# Shaping a minibinder's interface with 3-dehydroquinate synthase

The target is 3-dehydroquinate synthase from Planctomycetota, possibly a single domain of it: MATIRLHLPSEEPPGPDQAASMARENRSYDIVVGPGVIVGIGPALKAAAASRALLIADAAVLETHAARVAESLRSAGITTESIAVPSGEAAKSLDQAGRLWDACARLAIDRQTHVVAVGGGVVGDLAGFVAATFARGLPVWQVPTTVIAQVDSGIGGKTGINLDAGKNLVGAFWQPRGVFADIDVLATLPDREFASGFAEVVKYGMILDAGFFEWLEENASRIMAREPSPLTAAVERSAALKALVVERDERETTGLRVALNYGHTFAHAIETVFGYGALLHGEAVAIGMARAARLAAMLGRLPEAVVDRQDRLLTLLSLPTALSAGINPTAEKPAADALIDVMRRDKKSLAGRLRFVLPDRIGHVELVDGIPETLVRRALGD

The starting design is a minibinder of 65 residues: RRDKDSSDVEFYFDNDDDHGTEYMFIFLAALLKRSIKSGSFEIFFKFLSYLTEEQLEEFREYLKR

Computed backbone of the complex, before any changes:
């Protein structure tokens, strides 16, 4: 078991009504990682003076992990109401947010009620958004049940929903009071979803921590066998690295959090063109990082040997590195032109020029402007 | 006023491009439609309270379309 403290730093000197040294410190929280840590959530809510909990759970884990969360809460003397939401990205919607707002109103939810989110990134984002938007904002706790949620989406307080026009177009920055990343809940996660989350883990090594990347190379087999010790270490280090980034750029205003987008310009285009359900997010990110590393090498920024090392690590983690190696062999491969069209529309582009987060070595990335589309097209090819 | 306590919540309406105002209006219009159906306007009014006077007038014009 490990505990990571996320310290929320002041972004600028606080306004006249806030002390500089204390402006964001009262929003600091623990990220608890390890086997069996879910049992600690009842005591944690009790210590936070919660009298009541609204447990919002992915329907897929309602009778398993969410039931264990509810038992911990009730054993701590906390009155608990449970609401299931449908599994899948479609639940991250105004309709589901509205349903949850209606339930909050019907149950007369107040500030002594803490929201507890139990699920993957969809539930964490949705429940966080509902917590942020109901009344004056409700305290929220995250119990991520997927690798990607434990290492990424469950940390940093960026919550939200999709609109018909696109993913994550509406949201709120609302930090949790704590995160309980229980390694034991990953045991029920199907192999494909399990592997998908490790794209973000490799990302942290590439963008921030060469030593962690090397450690992943040495431990990939044990991680994929789901051995508790290396799995805990991988999730713990990933969470710590994300916490570091969030501490420096909580609301994405300074550009530091942009490093988290390594591989994501390609990944977003791939997800858009392939369409709903063709690839998991982490599969798209893995391909995206592989293409971004190739692009960096083509630009003379990154040794080819590093491209090979990243590709080998992704393969050891059962992740694809090329469009031709997509998960569904019968799926039609998208034309490079369609992918580039999506990238041109990317809001991260300035003055219509393509921009990418690219590595210059393992452990470091930077935002690179002015990249010719001809090089991008070549990077998309095998 | 109560808006002071809610000022700690920071919303965003544009994750990937410069269409944030348009996405905000799309969201607000959908939320209004939902509020009319349900008869409950508390969430809608909360979101409206974050708009400047100029944005509110622009939203009024958007609704006339």
């Amino acid at each position: 078991m490990a505990t990571i403290r996320l310290h929320l730093p002041s972004e600028e000197p606080p306004g006249p009504d806030q002390a500089a040294s204390m402006a964001r410190e009262n929003r600091s929280y623990d990220i608890v990682v390890g086997p069996g840590v879910i049992v600690g959530i009842g005591p944690a809510l009790k210590a936070a003076a919660a009298s009541r909990a609204l447990l919002i759970a992915d329907a897929a884990v309602l009778e398993t992990h969410a039931a264990r969360v509810a038992e911990s809460l009730r054993s701590a003397g906390i009155t608990t109401e449970s609401i299931a939401v449908p599994s899948g990205e479609a639940a991250k919607s105004l309709d589901q947010a509205g349903r949850l707002w209606d339930a909050c109103a019907r149950l007369a939810i107040d500030r002594q009620t803490h929201v507890v989110a139990v699920g993957g990134g969809v539930v964490g984002d949705l429940a966080g958004f509902v917590a942020a938007t109901f009344a004056r904002g409700l305290p929220v706790w995250q119990v991520p049940t997927t690798v990607i949620a434990q290492v990424d989406s469950g940390i940093g307080g960026k919550t939200g929903i999709n609109l018909d026009a696109g993913k994550n177009l509406v949201g709120a920055f609302w930090q949790p009071r704590g995160v309980f990343a229980d390694i034991d809940v990953l045991a029920t996660l199907p192999d494909r979803e399990f592997a998908s989350g490790f794209a973000e883990v490799v990302k942290y090594g590439m963008i921030l921590d060469a030593g962690f990347f090397e450690w992943l190379e040495e431990n990939a087999s044990r991680i994929m066998a789901r051995e508790p010790s290396p799995l805990t270490a991988a999730v713990e280090r990933s969470a710590a690295l994300k916490a570091l980034v969030v501490e420096r750029d909580e609301r994405e205003t300074t550009g530091l959090r942009v490093a988290l987008n390594y591989g994501h310009t390609f990944a977003h285009a791939i997800e858009t063109v392939f369409g709903y359900g063709a690839l998991l997010h982490g599969e798209a990110v893995a391909i995206g990082m592989a293409r971004a590393a190739r692009l960096a090498a083509m630009l003379g920024r990154l040794p080819e040997a590093v491209v090979d090392r990243q590709d080998r690590l992704l393969t050891l983690l059962s992740l694809p590195t090329a469009l031709s190696a997509g998960i569904n062999p019968t799926a039609e491969k998208p034309a490079a032109d369609a992918l580039i069209d999506v990238m041109r529309r990317d809001k991260k582009s300035l003055a219509g020029r393509l921009r990418f987060v690219l590595p210059d070595r393992i452990g470091h990335v930077e935002l690179v402007d002015g990249i010719p589309e001809t090089l991008v097209r070549r990077a998309l090819g095998d | 006023r109560r808006d002071k306590d809610s000022s700690d919540v920071e919303f965003y309406f544009d994750n990937d491009d410069d269409h944030g105002t348009e996405y905000m209006f799309i969201f607000l219009a959908a939320l209004l439609k939902r509020s009319i159906k349900s008869g409950s306007f508390e969430i809608f009014f909360k979101f409206l309270s974050y708009l400047t006077e100029e944005q509110l007038e622009e939203f009024r014009e958007y609704l006339k379309r």

All structures and binding effects described here are computed, and none has been checked by experiment.

In the starting model, a short binder strand pairs with a target strand, making backbone hydrogen bonds to the target's Leu169, Gly171 and Phe173. The binder's two helices cover a neighboring surface that includes the target's Trp101, Thr133, Leu163 and Val170. Charged target residues, among them Asp102 and Arg251, also take part. Each mutant is built from the best design so far, called the parent, and compared with it.

## The second helix and the approach to the strand

Lys46Phe, in the binder's second helix, is expected to enhance affinity. The lysine rests against the target's Thr133 and hydrogen-bonds to the target backbone at Thr133 and Ala135. Phenylalanine gives up those bonds but stays against Thr133 and also meets the target's Arg136. An aromatic ring can lie along an arginine side chain, and it costs less to withdraw from water than a charged amine, which may outweigh the lost bonds. This mutant becomes the parent.

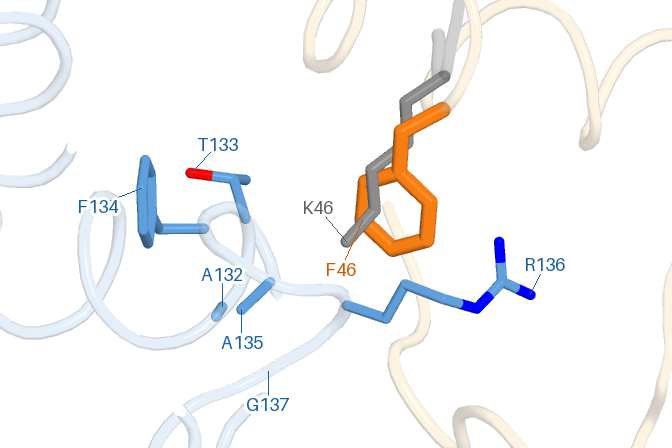
Lys46Phe, with the old side chain in gray, the new one in orange, and target residues Ala132 to Gly137 in blue. Throughout, dashed lines are the polar contacts of just the one model drawn; the text goes by what most predictions agree on, which may be fewer bonds.

Val9Trp, in the loop leading into the binder's strand, is predicted to reduce affinity. Valine touches the target's Ala132 and Trp174, whereas tryptophan keeps only Trp174. Next door, the binder's Glu10 loses its contact and salt bridge with the target's Arg251. Farther away, binder Arg34 gains a hydrogen bond to the backbone of target Gly98, and binder Phe47 reaches target Trp101. The bulky indole probably disturbs the start of the strand by more than these gains repay, and Val9 stays.

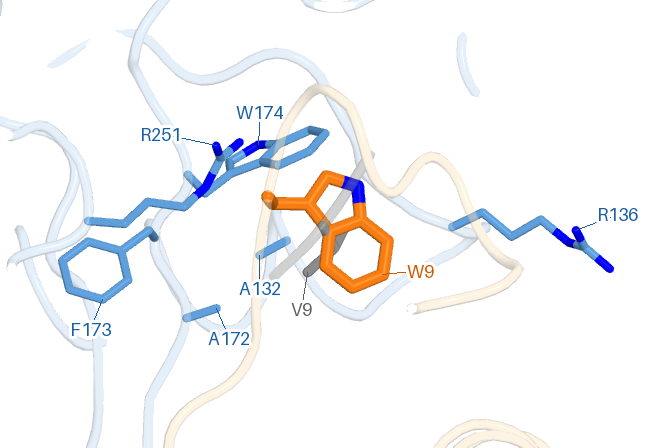
Val9Trp, with target residues including Ala132, Trp174 and Arg251.

## The first helix and the paired strand

With Arg34His, in the binder's first helix, expected affinity is about unchanged. In the parent, the arginine lies against the target's Gly98 and forms a salt bridge with its Asp95. Histidine keeps the Gly98 contact and hydrogen-bonds to the target's Asp102 instead, while binder Ile43 loses touch with target Phe134. One polar interaction with this acidic patch seems roughly to substitute for another. The parent keeps Arg34.

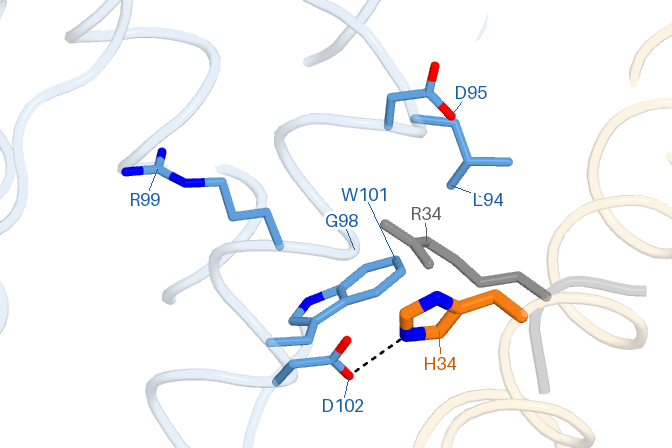
Arg34His beside the target's Asp95, Gly98, Trp101 and Asp102.

Phe27Leu, in the same helix, is expected to reduce affinity. The phenylalanine ring sits against the target's Leu163 and Val170. Leucine leaves both for the target's Leu94, and the binder's Tyr12 also parts from Val170. New contacts join binder Phe11, Arg34 and Phe47 to target Phe129, Gly98 and Trp101, respectively, but do not make up the difference. Hydrophobicity alone appears insufficient here, and the ring's reach and flat shape probably matter. Phe27 is retained.

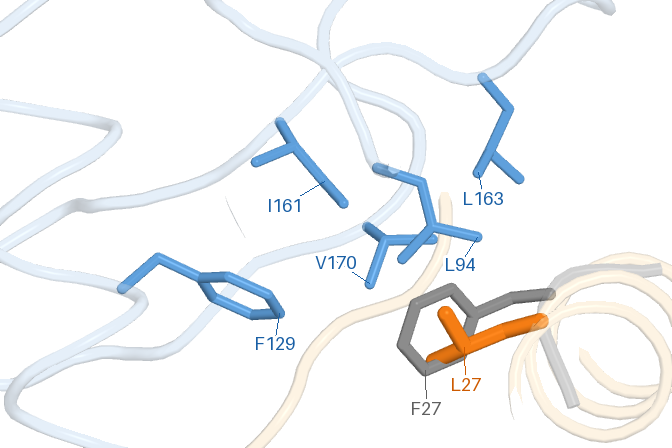
Phe27Leu among the target's Leu94, Phe129, Ile161, Leu163 and Val170.

Tyr12Trp, in the binder's strand, leaves predicted affinity much as it is. Tyrosine already lies across the target's Lys158 and the stretch from Val170 to Phe173, with hydrogen bonds to the target backbone at Thr159 and Gly171. Tryptophan preserves all of this and extends to the target's Asn168 and Leu169, while binder Val9 slips away from target Ala132. A broader footprint evidently need not be a better one, and the replacement is not kept.

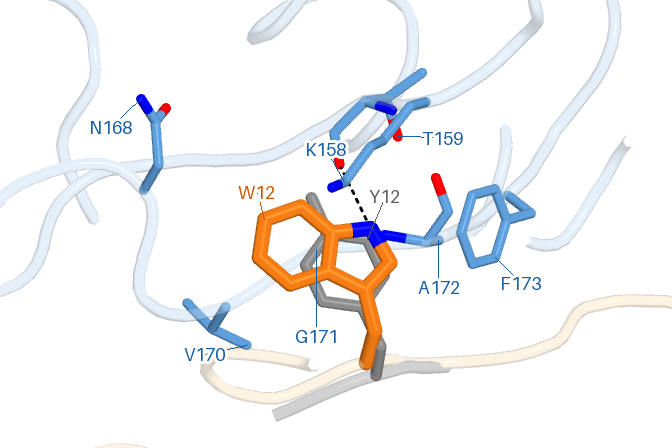
Tyr12Trp, with the target's Lys158, Thr159, Asn168 and Val170 to Phe173.

For Tyr23Arg, back in the first helix, the expectation is reduced affinity. Tyrosine contacts the target's Ala165 and Leu169, but arginine holds only Leu169 and finds no salt bridge. This nonpolar patch likely suits a ring better than a flexible, charged side chain. Tyr23 remains.

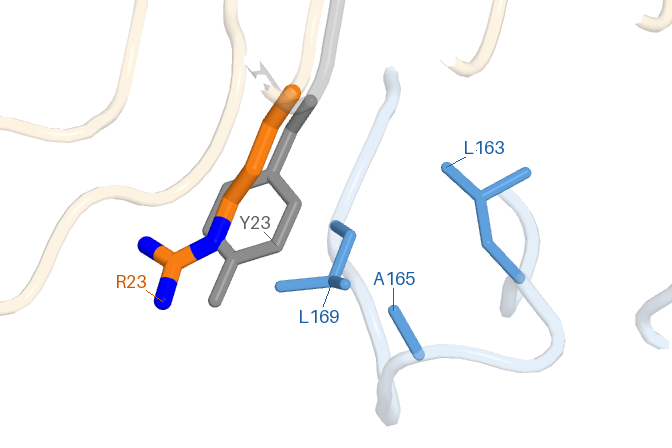
Tyr23Arg near the target's Leu163, Ala165 and Leu169.

## The strand ends and the region around the second helix

The next mutant combines Glu10Asp, Asp14Gly and Ser40Leu, and is expected to enhance affinity. In the binder's strand, the shorter Asp10 keeps glutamate's backbone hydrogen bond to target Phe173 and its salt bridge with target Arg251. Just past the strand, Gly14 preserves the backbone bond to target Leu169, which needs no side chain.

The clearest change is in the loop before the second helix. Binder Ser40 has no lasting target contact, whereas leucine settles against the target's Trp101 and Ala105. Nearby, binder Ile43 gains contact with target Thr133. Covering more hydrophobic surface is a plausible reason for the gain, but none of the replacements is tested alone, so the credit cannot be divided. All three pass into the new parent.

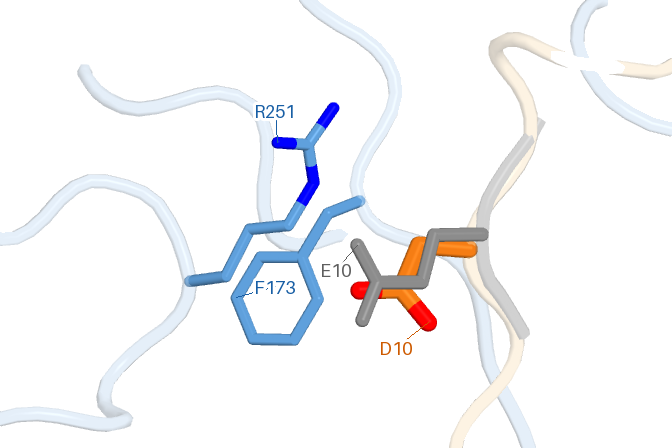
Glu10Asp, with the target's Phe173 and Arg251.

Phe46Arg, in the second helix, is expected to reduce affinity relative to this parent. Arginine still touches the target's Arg136 and adds hydrogen bonds to the target backbone at Ala132, Thr133 and Ala135. However, it gives up the ring's close fit against Thr133. Binder Ile43 also leaves that threonine, and binder Arg34 loses its salt bridge with target Asp95. As with the original lysine, backbone hydrogen bonds seem a poor return for placing a positive charge beside Arg136. Phe46 stays.

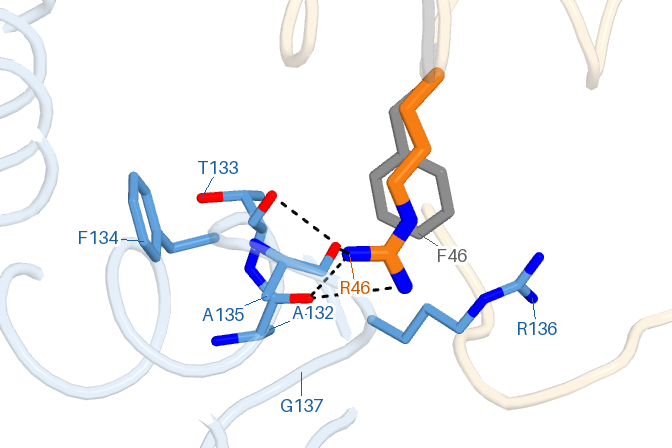
Phe46Arg alongside target residues Ala132 to Gly137.

## The strand and its flanking loops

Ser6Glu, in the binder's N-terminal loop, is expected to have little effect on affinity. Serine only grazes the target's Arg136, while glutamate forms a salt bridge with it. Ion pairs on loops often yield little, because both charges are already well solvated and pairing restricts their motion. That may be the case here, and the parent keeps Ser6.

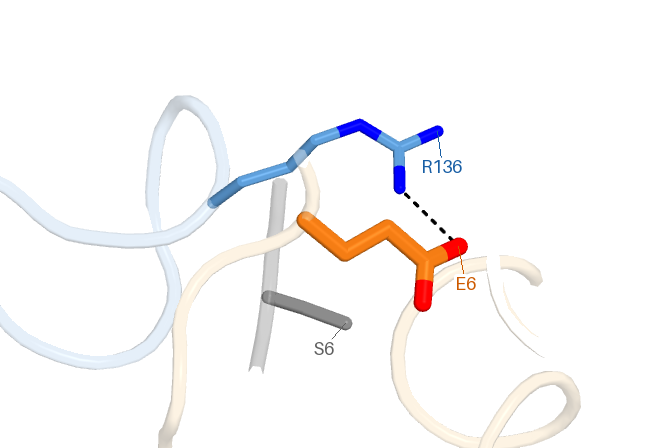
Ser6Glu and the target's Arg136.

Predicted affinity also holds steady with Asp8Gly, in the same loop. The aspartate sits near the target's Glu11, another negative charge. Glycine removes that pairing and makes no persistent target contact, while binder Tyr12 gains a close contact with target Thr159. The repulsion may be weak, or its relief may be offset by glycine's flexibility. Asp8 is left in place.

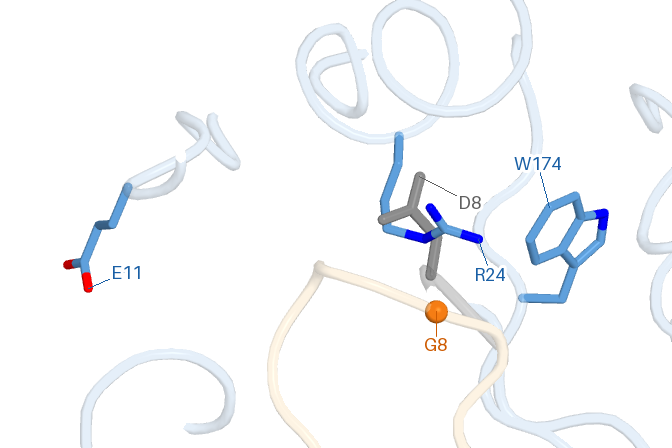
Asp8Gly, with the target's Glu11, Arg24 and Trp174.

Asp10Asn, in the strand, is expected neither to enhance nor to reduce affinity appreciably. The neutral amide loses the salt bridge with the target's Arg251, but it still leans on that residue and keeps the backbone bond to target Phe173. This suggests that the charge at position 10 contributes little. The parent retains Asp10.

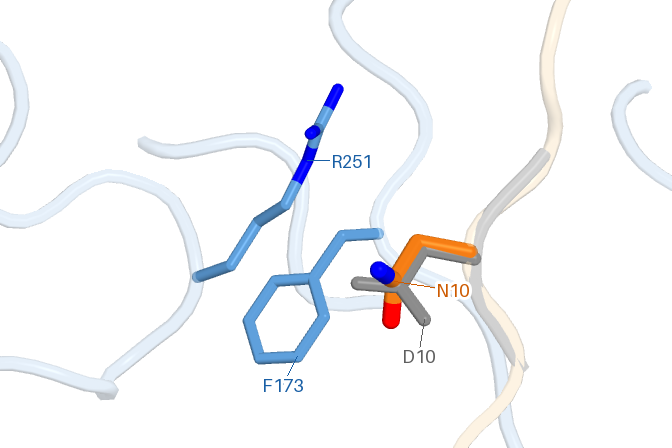
Asp10Asn next to the target's Phe173 and Arg251.

Together, Ser6Glu, Tyr12Trp and Phe46Arg are expected to reduce affinity sharply. Binder Glu6 lies against the target's Arg136 and forms a salt bridge with it. Binder Arg46 again trades the ring's fit against target Thr133 for bonds to the target backbone. Binder Trp12 reaches target Asn168 and Leu169 as before, but now lacks the hydrogen bond to target Thr159, and binder Tyr23 loses contact with target Leu163.

Phe46Arg is unfavorable alone and probably contributes. The other replacements are about neutral singly, although Tyr12Trp is tested that way only on an earlier parent. The contacts do not fully explain the size of the loss, and the combination is set aside.

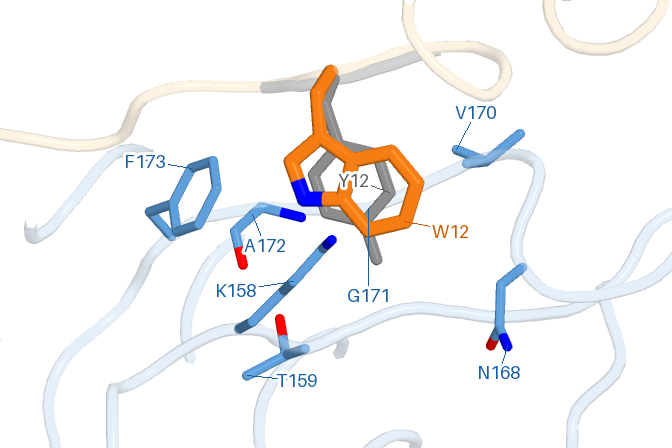
Tyr12Trp within the triple mutant, with the target's Lys158, Thr159, Asn168 and Val170 to Phe173.

Asp16Ser, in the loop after the strand, makes no clear difference to expected affinity. Neither the parent's aspartate nor the serine holds a stable contact with the target, which may explain the indifference. Asp16 stays.

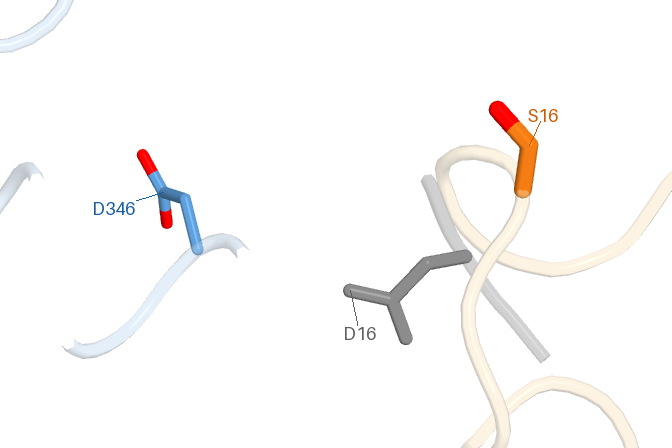
Asp16Ser, with the target's Asp346.

## The whole interface

The best design carries Glu10Asp, Asp14Gly, Ser40Leu and Lys46Phe. Together they are expected to enhance affinity greatly over the starting design, and the interface is modeled with confidence.

Its sequence is: RRDKDSSDVDFYFGNDDDHGTEYMFIFLAALLKRSIKSGLFEIFFFFLSYLTEEQLEEFREYLKR

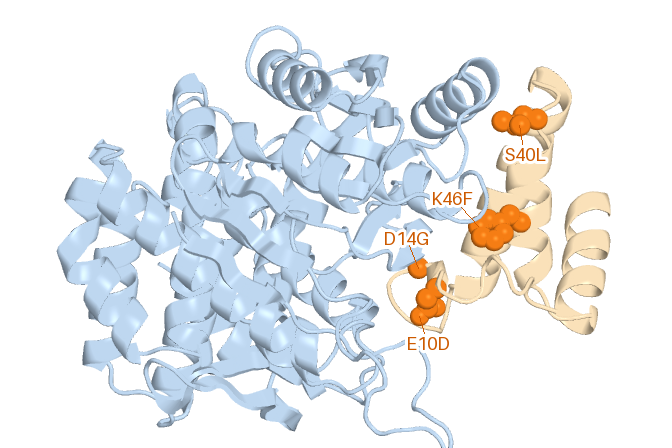
The final complex, with the target in pale blue, the binder in pale orange, and side chains that differ from the start as orange spheres.

The predictions favor a binder that combines strand pairing with broad hydrophobic cover. Binder positions 10, 12 and 14 supply the backbone hydrogen bonds. Position 12 suits a large aromatic side chain, with no advantage for tryptophan over tyrosine, while position 10 accepts aspartate or asparagine and position 14 accommodates glycine.

On the binder's helices, rings are preferred to the alternatives tried: Tyr23 and Phe27 against the target's Leu163, Leu169 and Val170 patch, and Phe46 against its Thr133 and Arg136. Binder Leu31, Leu40 and Ile43 gather around target Trp101, though the evidence for Leu40 comes only from a combined mutant. Position 34 can meet the target's acidic patch with either arginine or histidine.

The models disfavor tryptophan at binder position 9, leucine at 27, and positive side chains at 23 or 46. Adding or removing a single negative charge at 6, 8, 10 or 16 changes little. On this surface, well-fitted nonpolar side chains appear to do more for predicted affinity than extra salt bridges or hydrogen bonds.